# Designing a minibinder for SecB

This site on the protein-export protein SecB from Caproiciproducens galactitolivorans is mostly β-strand, with greasy side chains interspersed among charged ones. A binder must cover the former without stranding the latter.

Target: MKINNQITADIQFIGSCIQRTKISNNIIRLDDDAVREFGIDIDVPEIERNESLALIGIVNLGIIVNVKDKKNNKKTKIDILIQGCFSSANPELSEDKFKAMLYINGGSALYSIARSFICNISANIYESGKLLLPMINIIEFIKEKIKEEKQAKPKAASEQLDKTTKNN

Starting binder: MSELLERWLDGRLRHRLKFPVLRLTPDGELVPGPYADIDADQDDPEYDAAIDAMFDEADARFDAMEAAQ

Co-folded model of the target and the binder:
Amino acid sequence: MKINNQITADIQFIGSCIQRTKISNNIIRLDDDAVREFGIDIDVPEIERNESLALIGIVNLGIIVNVKDKKNNKKTKIDILIQGCFSSANPELSEDKFKAMLYINGGSALYSIARSFICNISANIYESGKLLLPMINIIEFIKEKIKEEKQAKPKAASEQLDKTTKNN
Amino acid sequence: MSELLERWLDGRLRHRLKFPVLRLTPDGELVPGPYADIDADQDDPEYDAAIDAMFDEADARFDAMEAAQ
């Protein structure tokens, strides 16, 4: 069997860093019925084509975990920021396509790291019980993020304000 | 070699915080989260304040859910 360049991804993972971890907890035994809420953001703050024409990009993954014990109002709060750096040497890859790959492939790579990290955190902070990040559809997450950004921007930038008022 | 890679390794990148964009509820539903559009480093007090505000909003949602039951 011959492996071709379609098996090797156009995006490569250079590395990641967990740049922020804050934990506050006063739950000892985590009940199965404790309320669990997970906040998630994936963002691509910067892309550069370097002197070798390789693309370099940064992905941020932010996660918050909020847990509330029903019986006694005790809580767990976890705040994590993971940053990843990715590259592509494909000269035919546009920045727009690279950005999409950063969101999807880069975001997935960082999310897997975060799931393992949160699992390990919970194994050490509770006497019993576990926290696991849920599986998410990252493509649908990105679609929803883009939709929310258009709603915020078109209200300000569709220029009913610009064309009708001149001074916004 | 890359300017961006060097800045990343030196910890010199700025962030634009929009967190959380989506929340996963206890029922497994993804819903829009509150947004904080802050241009802050992860060590800035503004980042901490935005995260604290998100936790305060979550506490308020939990309290509202209990009152409705």

All structures and binding changes here are computed by a model, not measured. Each variant is compared with the template, the best design so far. Substituted residues belong to the binder, and their contact partners to the target.

## 1. Glu3 and Arg61

Problem: Glu3 hydrogen-bonds through its backbone to target Glu48; Arg61 has no steady partner. What follows from changing glutamate 3 to arginine and arginine 61 to lysine?

Solution: The pair is predicted to diminish binding. Arg3 keeps the backbone bond and Lys61 remains unengaged, leaving the loss unexplained.

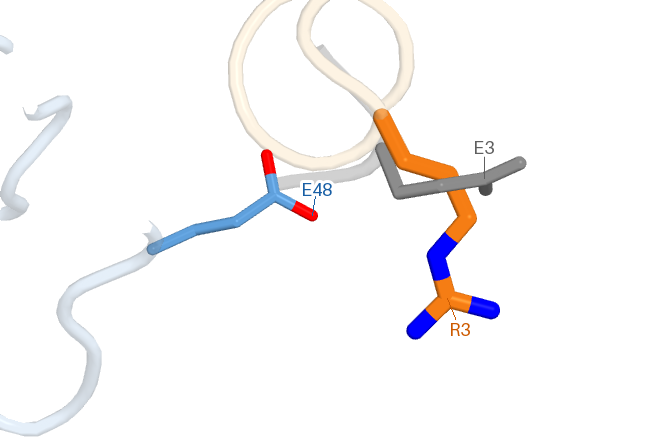
Glutamate 3 to arginine beside Glu48, with the old side chain gray, the new orange and target residues blue. Only one of the repeated predictions is pictured each time, with dashes for its possible hydrogen bonds; a bond that most other predictions lack is treated as absent in the text.

## 2. Leu22, Tyr35, Asp59 and Phe62

Problem: Leu22 contacts target Ile40 and Phe141, Tyr35 meets Glu148, Asp59 pairs with Lys75, and Phe62 grazes Lys68. How do leucine 22 to arginine, tyrosine 35 to phenylalanine, aspartate 59 to asparagine and phenylalanine 62 to tyrosine fare?

Solution: The variant is expected to be a weaker binder. Arg22 gains a salt bridge to Glu148, but position 59 loses its own and Phe35 only brushes Glu148, perhaps outweighing it.

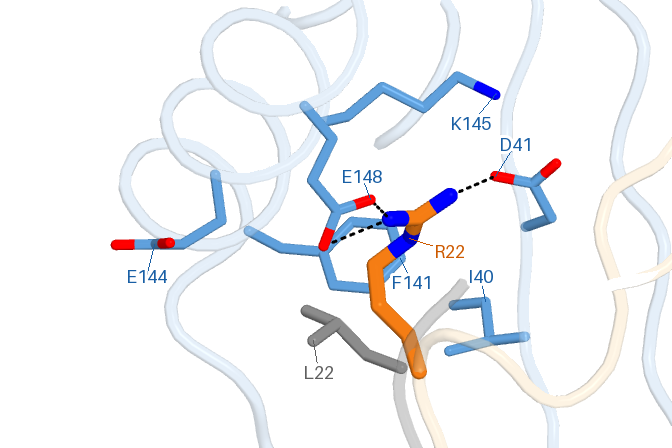
Leucine 22 to arginine near target Ile40, Phe141 and Glu148.

## 3. Lys18, Leu22 and Asp48

Problem: Lys18 grazes target Asp41, Leu22 rests on Phe141, and Asp48 pairs with Arg20 and Lys22. What about lysine 18 to phenylalanine, leucine 22 to valine and aspartate 48 to valine?

Solution: This is a predicted loss. Val22 keeps its contacts and Phe18 reaches Gly62, but Val48 forfeits its salt bridges, a plausible cost.

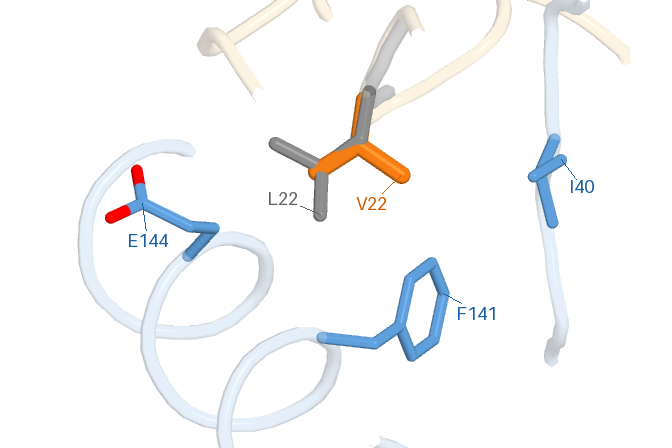
Leucine 22 to valine near target Ile40 and Phe141.

## 4. Pro20 and Tyr47

Problem: Pro20 lies against target Gly39, and Tyr47 against Arg20 and Leu81. What happens with proline 20 to asparagine and tyrosine 47 to glutamine?

Solution: The calculation strongly disfavors them. No reliable pose emerges, and either substitution could be responsible.

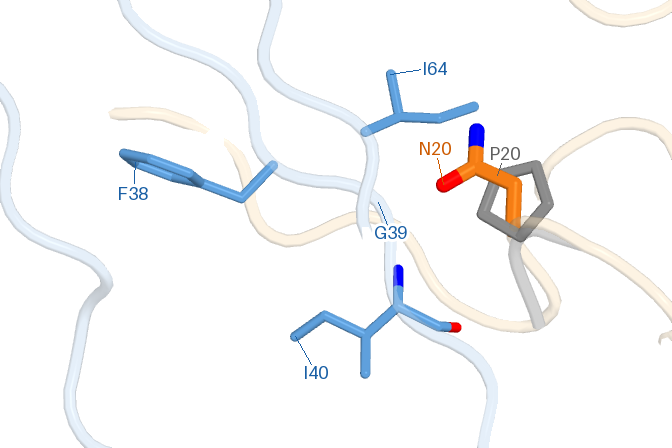
Proline 20 to asparagine near target Gly39 and Ile40.

## 5. His15, Arg23 and Glu66

Problem: His15 touches target Leu81 and hydrogen-bonds to Gln83, Arg23 pairs with Glu37, and Glu66 has no partner. How do histidine 15 to tyrosine, arginine 23 to tyrosine and glutamate 66 to asparagine compare?

Solution: They are predicted to boost binding and enter the template. Tyr15 hydrogen-bonds to Asp41 and covers Asn60 and Leu81, while Tyr23 meets Gly39. Broader rings may help, though no substitution is isolated.

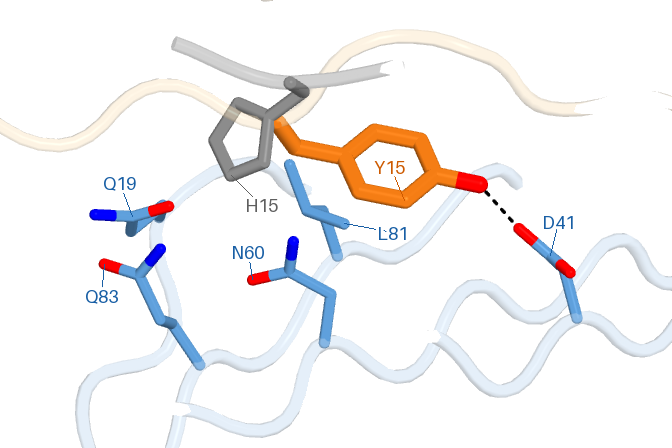
Histidine 15 to tyrosine near target Asp41, Asn60 and Leu81.

## 6. Phe55 and Ala58

Problem: Phe55 covers target Ile64, Asn66 and Lys77; Ala58 also touches Asn66. What results from phenylalanine 55 to lysine and alanine 58 to isoleucine?

Solution: The predicted loss is large. Lys55 pairs with Asp79, but binder Ile51 leaves Ile64 and binder Arg61 loses a salt bridge to Glu37, suggesting a displaced helix.

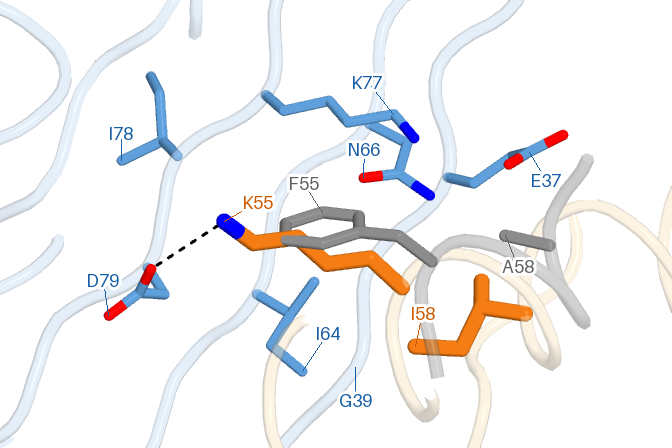
Phenylalanine 55 to lysine and alanine 58 to isoleucine near target Ile64 and Asp79.

## 7. Leu24, Arg61 and Phe62

Problem: Leu24 bonds backbone to backbone with target Phe38, Arg61 pairs with Glu37, and Phe62 covers Val35 and Lys68. What about leucine 24 to proline, arginine 61 to glutamate and phenylalanine 62 to leucine?

Solution: A much weaker binder is expected, with no dependable pose. Proline lacks the backbone NH used in strand pairing, and Glu61 could repel Glu37.

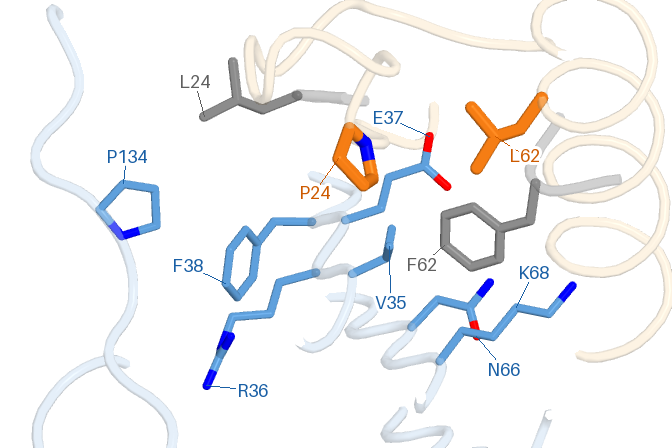
Leucine 24 to proline and phenylalanine 62 to leucine, overlaid on the earlier pose near target Glu37 and Phe38.

## 8. Ala58

Problem: Ala58 touches target Asn66. How does alanine 58 to tryptophan fare?

Solution: It is predicted to diminish binding. The ring reaches Glu37, Phe38, Gly39 and Ile64, but binder Arg61 again loses its salt bridge. Bulk here may crowd neighbors.

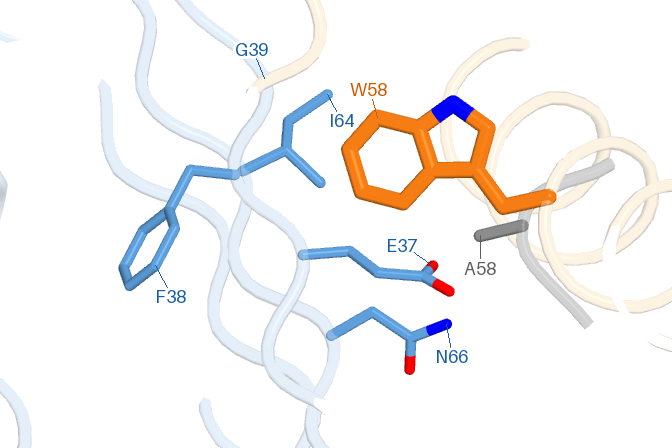
Alanine 58 to tryptophan near target Glu37, Phe38 and Ile64.

## 9. Trp8

Problem: Trp8 covers target Gly15, Ser16, Ile58 and Cys85 and hydrogen-bonds to Gln83. What does tryptophan 8 to arginine do?

Solution: It brings a large predicted loss and no trustworthy pose. A flexible, charged chain probably cannot replace the ring on this uncharged patch.

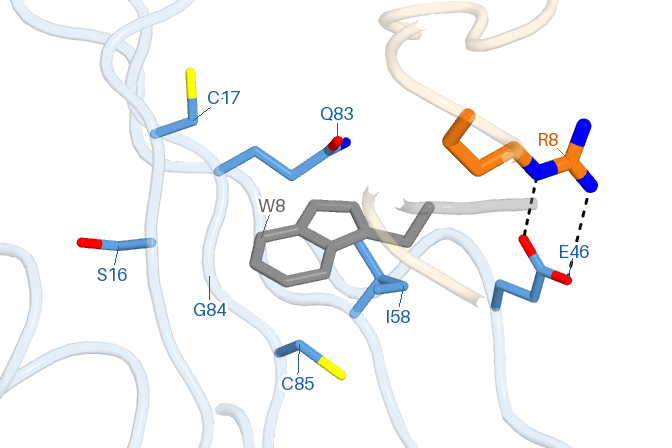
Tryptophan 8 to arginine near target Ile58, Gln83 and Cys85.

## 10. Tyr47

Problem: Tyr47 leans on target Arg20. What follows from tyrosine 47 to phenylalanine?

Solution: This is strongly disfavored by the calculation. Phe47 merely skims Arg20 and Asp79, so the hydroxyl probably helps seat the ring among these charges.

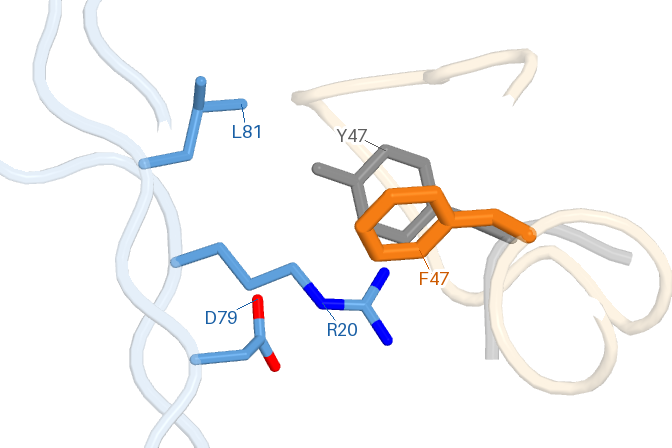
Tyrosine 47 to phenylalanine near target Arg20 and Asp79.

## 11. Leu4, Leu13 and Asn66

Problem: Leu4 nestles among target Ile47, Ile56 and Ile58, its backbone bonded to Glu48. Leu13 touches Ile58, and binder Asn66 grazes Lys68. What about leucine 4 to phenylalanine, leucine 13 to lysine and asparagine 66 to aspartate?

Solution: Weaker binding is expected. Asp66 pairs with Lys68, but Phe4 loses Ile47 and the backbone bond, and Lys13 leaves Ile58. The new salt bridge apparently cannot compensate.

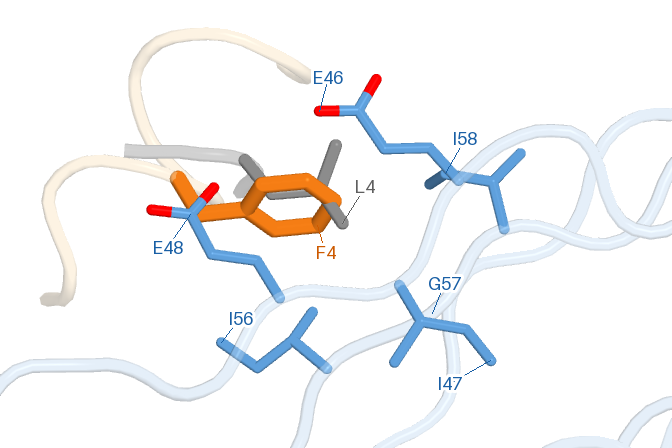
Leucine 4 to phenylalanine near target Glu48, Ile56 and Ile58.

## 12. Phe19 and Pro20

Problem: Phe19 now only grazes target Glu149, and Pro20 touches Glu148. How do phenylalanine 19 to tyrosine and proline 20 to alanine compare?

Solution: A predicted gain makes this the template. The pose shifts: Tyr19 covers Gly39, Ile40, Gly62 and Ile64, while Ala20 meets Phe141 and replaces binder Leu22 as the backbone partner of Ile40. Alanine's backbone NH may permit this new strand alignment.

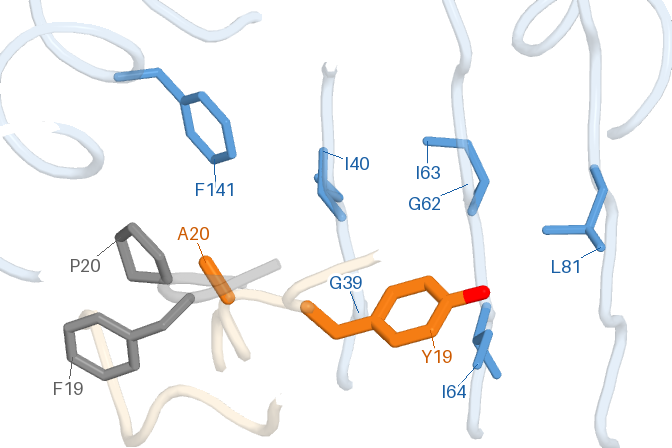
Phenylalanine 19 to tyrosine and proline 20 to alanine near target Ile40 and Phe141, with the old binder overlaid on the new pose.

## 13. Leu4, Tyr15 and Leu24

Problem: Leu4 retains its contacts, Tyr15 covers target Gln19, Leu81 and Gln83, and Leu24 rests on Arg36 and Phe38. What happens with leucine 4 to phenylalanine, tyrosine 15 to asparagine and leucine 24 to threonine?

Solution: Binding is predicted to diminish sharply. Asn15 hydrogen-bonds to Asn60 and Gln83, but Thr24 keeps only its backbone bond and the binder's N-terminus loses its bonds to Glu48. Phe4 may fit poorly.

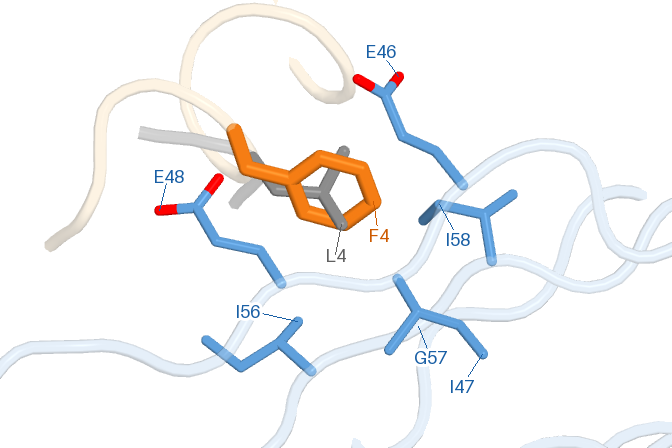
Leucine 4 to phenylalanine near target Ile47, Glu48 and Ile56.

## 14. Glu3 and Phe55

Problem: Glu3 bonds through its backbone to target Glu48, despite their like charges; Phe55 covers Glu37, Ile64 and Asn66. What about glutamate 3 to alanine and phenylalanine 55 to tyrosine?

Solution: A far weaker binder is expected. Ala3 loses the backbone bond. Tyr55 hydrogen-bonds to the Ile78 backbone, possibly shifting its helix, since binder Tyr47 loses Asp79.

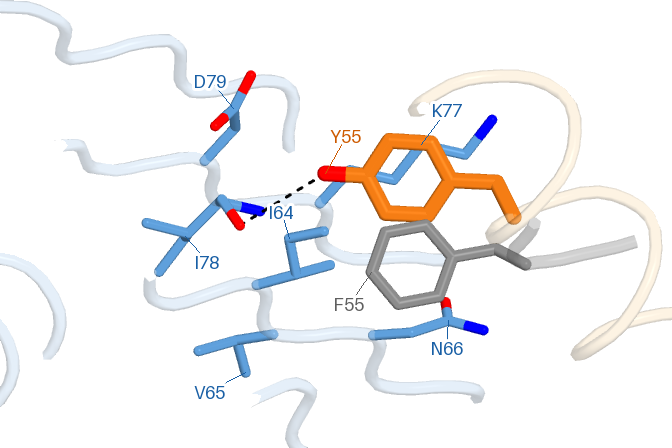
Phenylalanine 55 to tyrosine near target Ile64 and Ile78, with the old binder overlaid on the new pose.

## 15. Tyr15

Problem: Tyr15 covers target Gln19, Leu81 and Gln83. What does tyrosine 15 to phenylalanine do?

Solution: It is favored by the calculation and carried forward. Phe15 keeps these contacts and adds Asn60. The hydroxyl has no target partner in this pose, so removing it may let the ring settle.

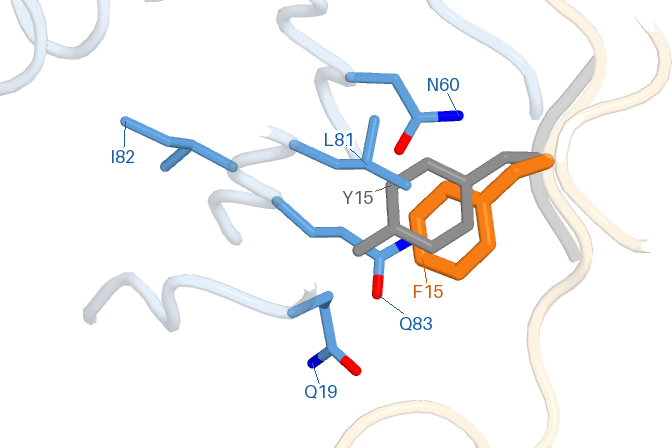
Tyrosine 15 to phenylalanine near target Asn60, Leu81 and Gln83.

## 16. Phe15, Leu17, Tyr23 and Gln42

Problem: Phe15 covers the Leu81 patch, Leu17 touches target Asp41, Tyr23 meets Val35 and Glu37, and Gln42 has no partner. How do phenylalanine 15 to histidine, leucine 17 to phenylalanine, tyrosine 23 to arginine and glutamine 42 to proline fare?

Solution: This predicted gain becomes the template. His15 retains only Leu81, while Phe17 spreads across Asp41, Asn60, Leu61, Gly62 and Leu81, perhaps taking over its role. Arg23 pairs with Glu37, and Pro42 engages Arg20 and Lys22. Credit cannot be apportioned.

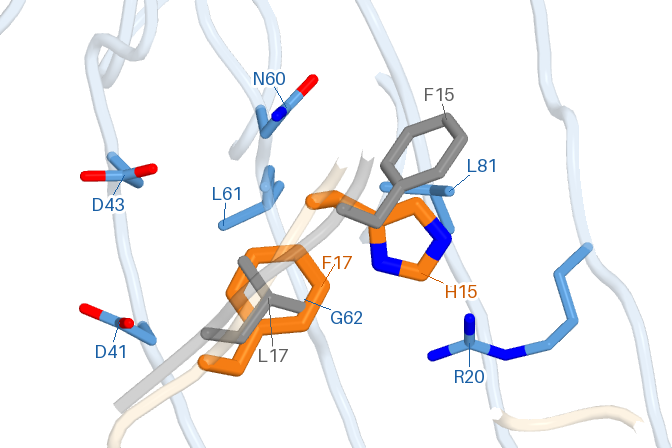
Leucine 17 to phenylalanine and phenylalanine 15 to histidine near target Asn60 and Leu81.

## 17. Leu4, Trp8, Arg14 and Phe55

Problem: Leu4 and Trp8 flank target Ile58, Arg14 grazes Pro45 and Asn60, and Phe55 covers Phe38 and Ile64. What about leucine 4 to lysine, tryptophan 8 to glutamine, arginine 14 to leucine and phenylalanine 55 to isoleucine?

Solution: The predicted loss is large. Lys4 and Gln8 both bond to Glu48, but much nonpolar contact disappears, and Ile55 misses Phe38. Polar bonds seem poor replacements.

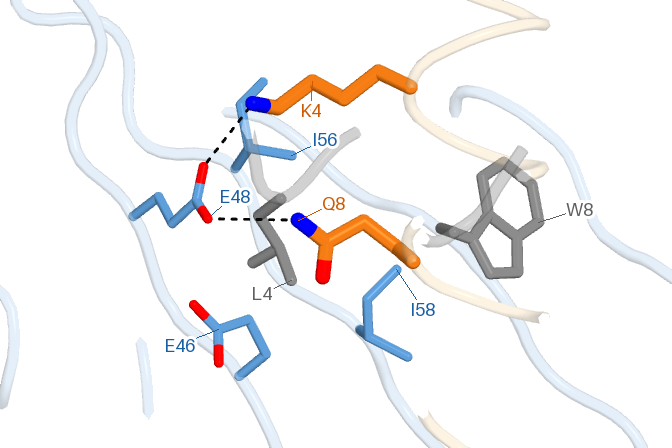
Leucine 4 to lysine and tryptophan 8 to glutamine near target Glu48 and Ile58, with the old binder overlaid on the new pose.

## What SecB wants from a binder

Variant 16 is the best overall, predicted to bind far better than the start. It carries Phe17, Tyr19, Ala20, Pro42 and Asn66, with positions 15 and 23 back to their original residues.

Final binder: MSELLERWLDGRLRHRFKYAVLRLTPDGELVPGPYADIDADPDDPEYDAAIDAMFDEADARFDAMNAAQ

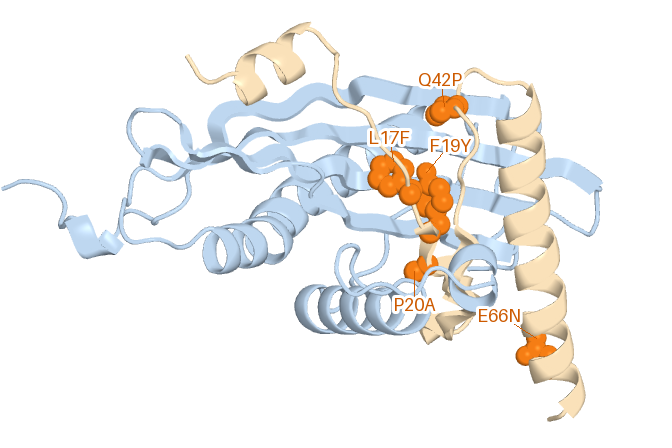
The final complex, target pale blue and binder pale orange, with side chains that differ from the start as orange spheres.

The predictions favor binder Leu4 and Trp8 over the target's Ile58 patch, aromatic rings at 17 and 19 around target Gly62, and a strand whose residues 20, 22 and 24 pair with the target backbone. On the second helix, they favor Tyr47 with its hydroxyl near target Arg20 and Asp79, Phe55 over target Ile64, a small residue at 58, and Asp48 facing target Lys22.

They disfavor arginine at 8, phenylalanine at 47 and tryptophan at 58. Combined substitutions also caution against replacing Leu4 or Phe55, putting proline in the paired strand, or trading nonpolar packing for salt bridges.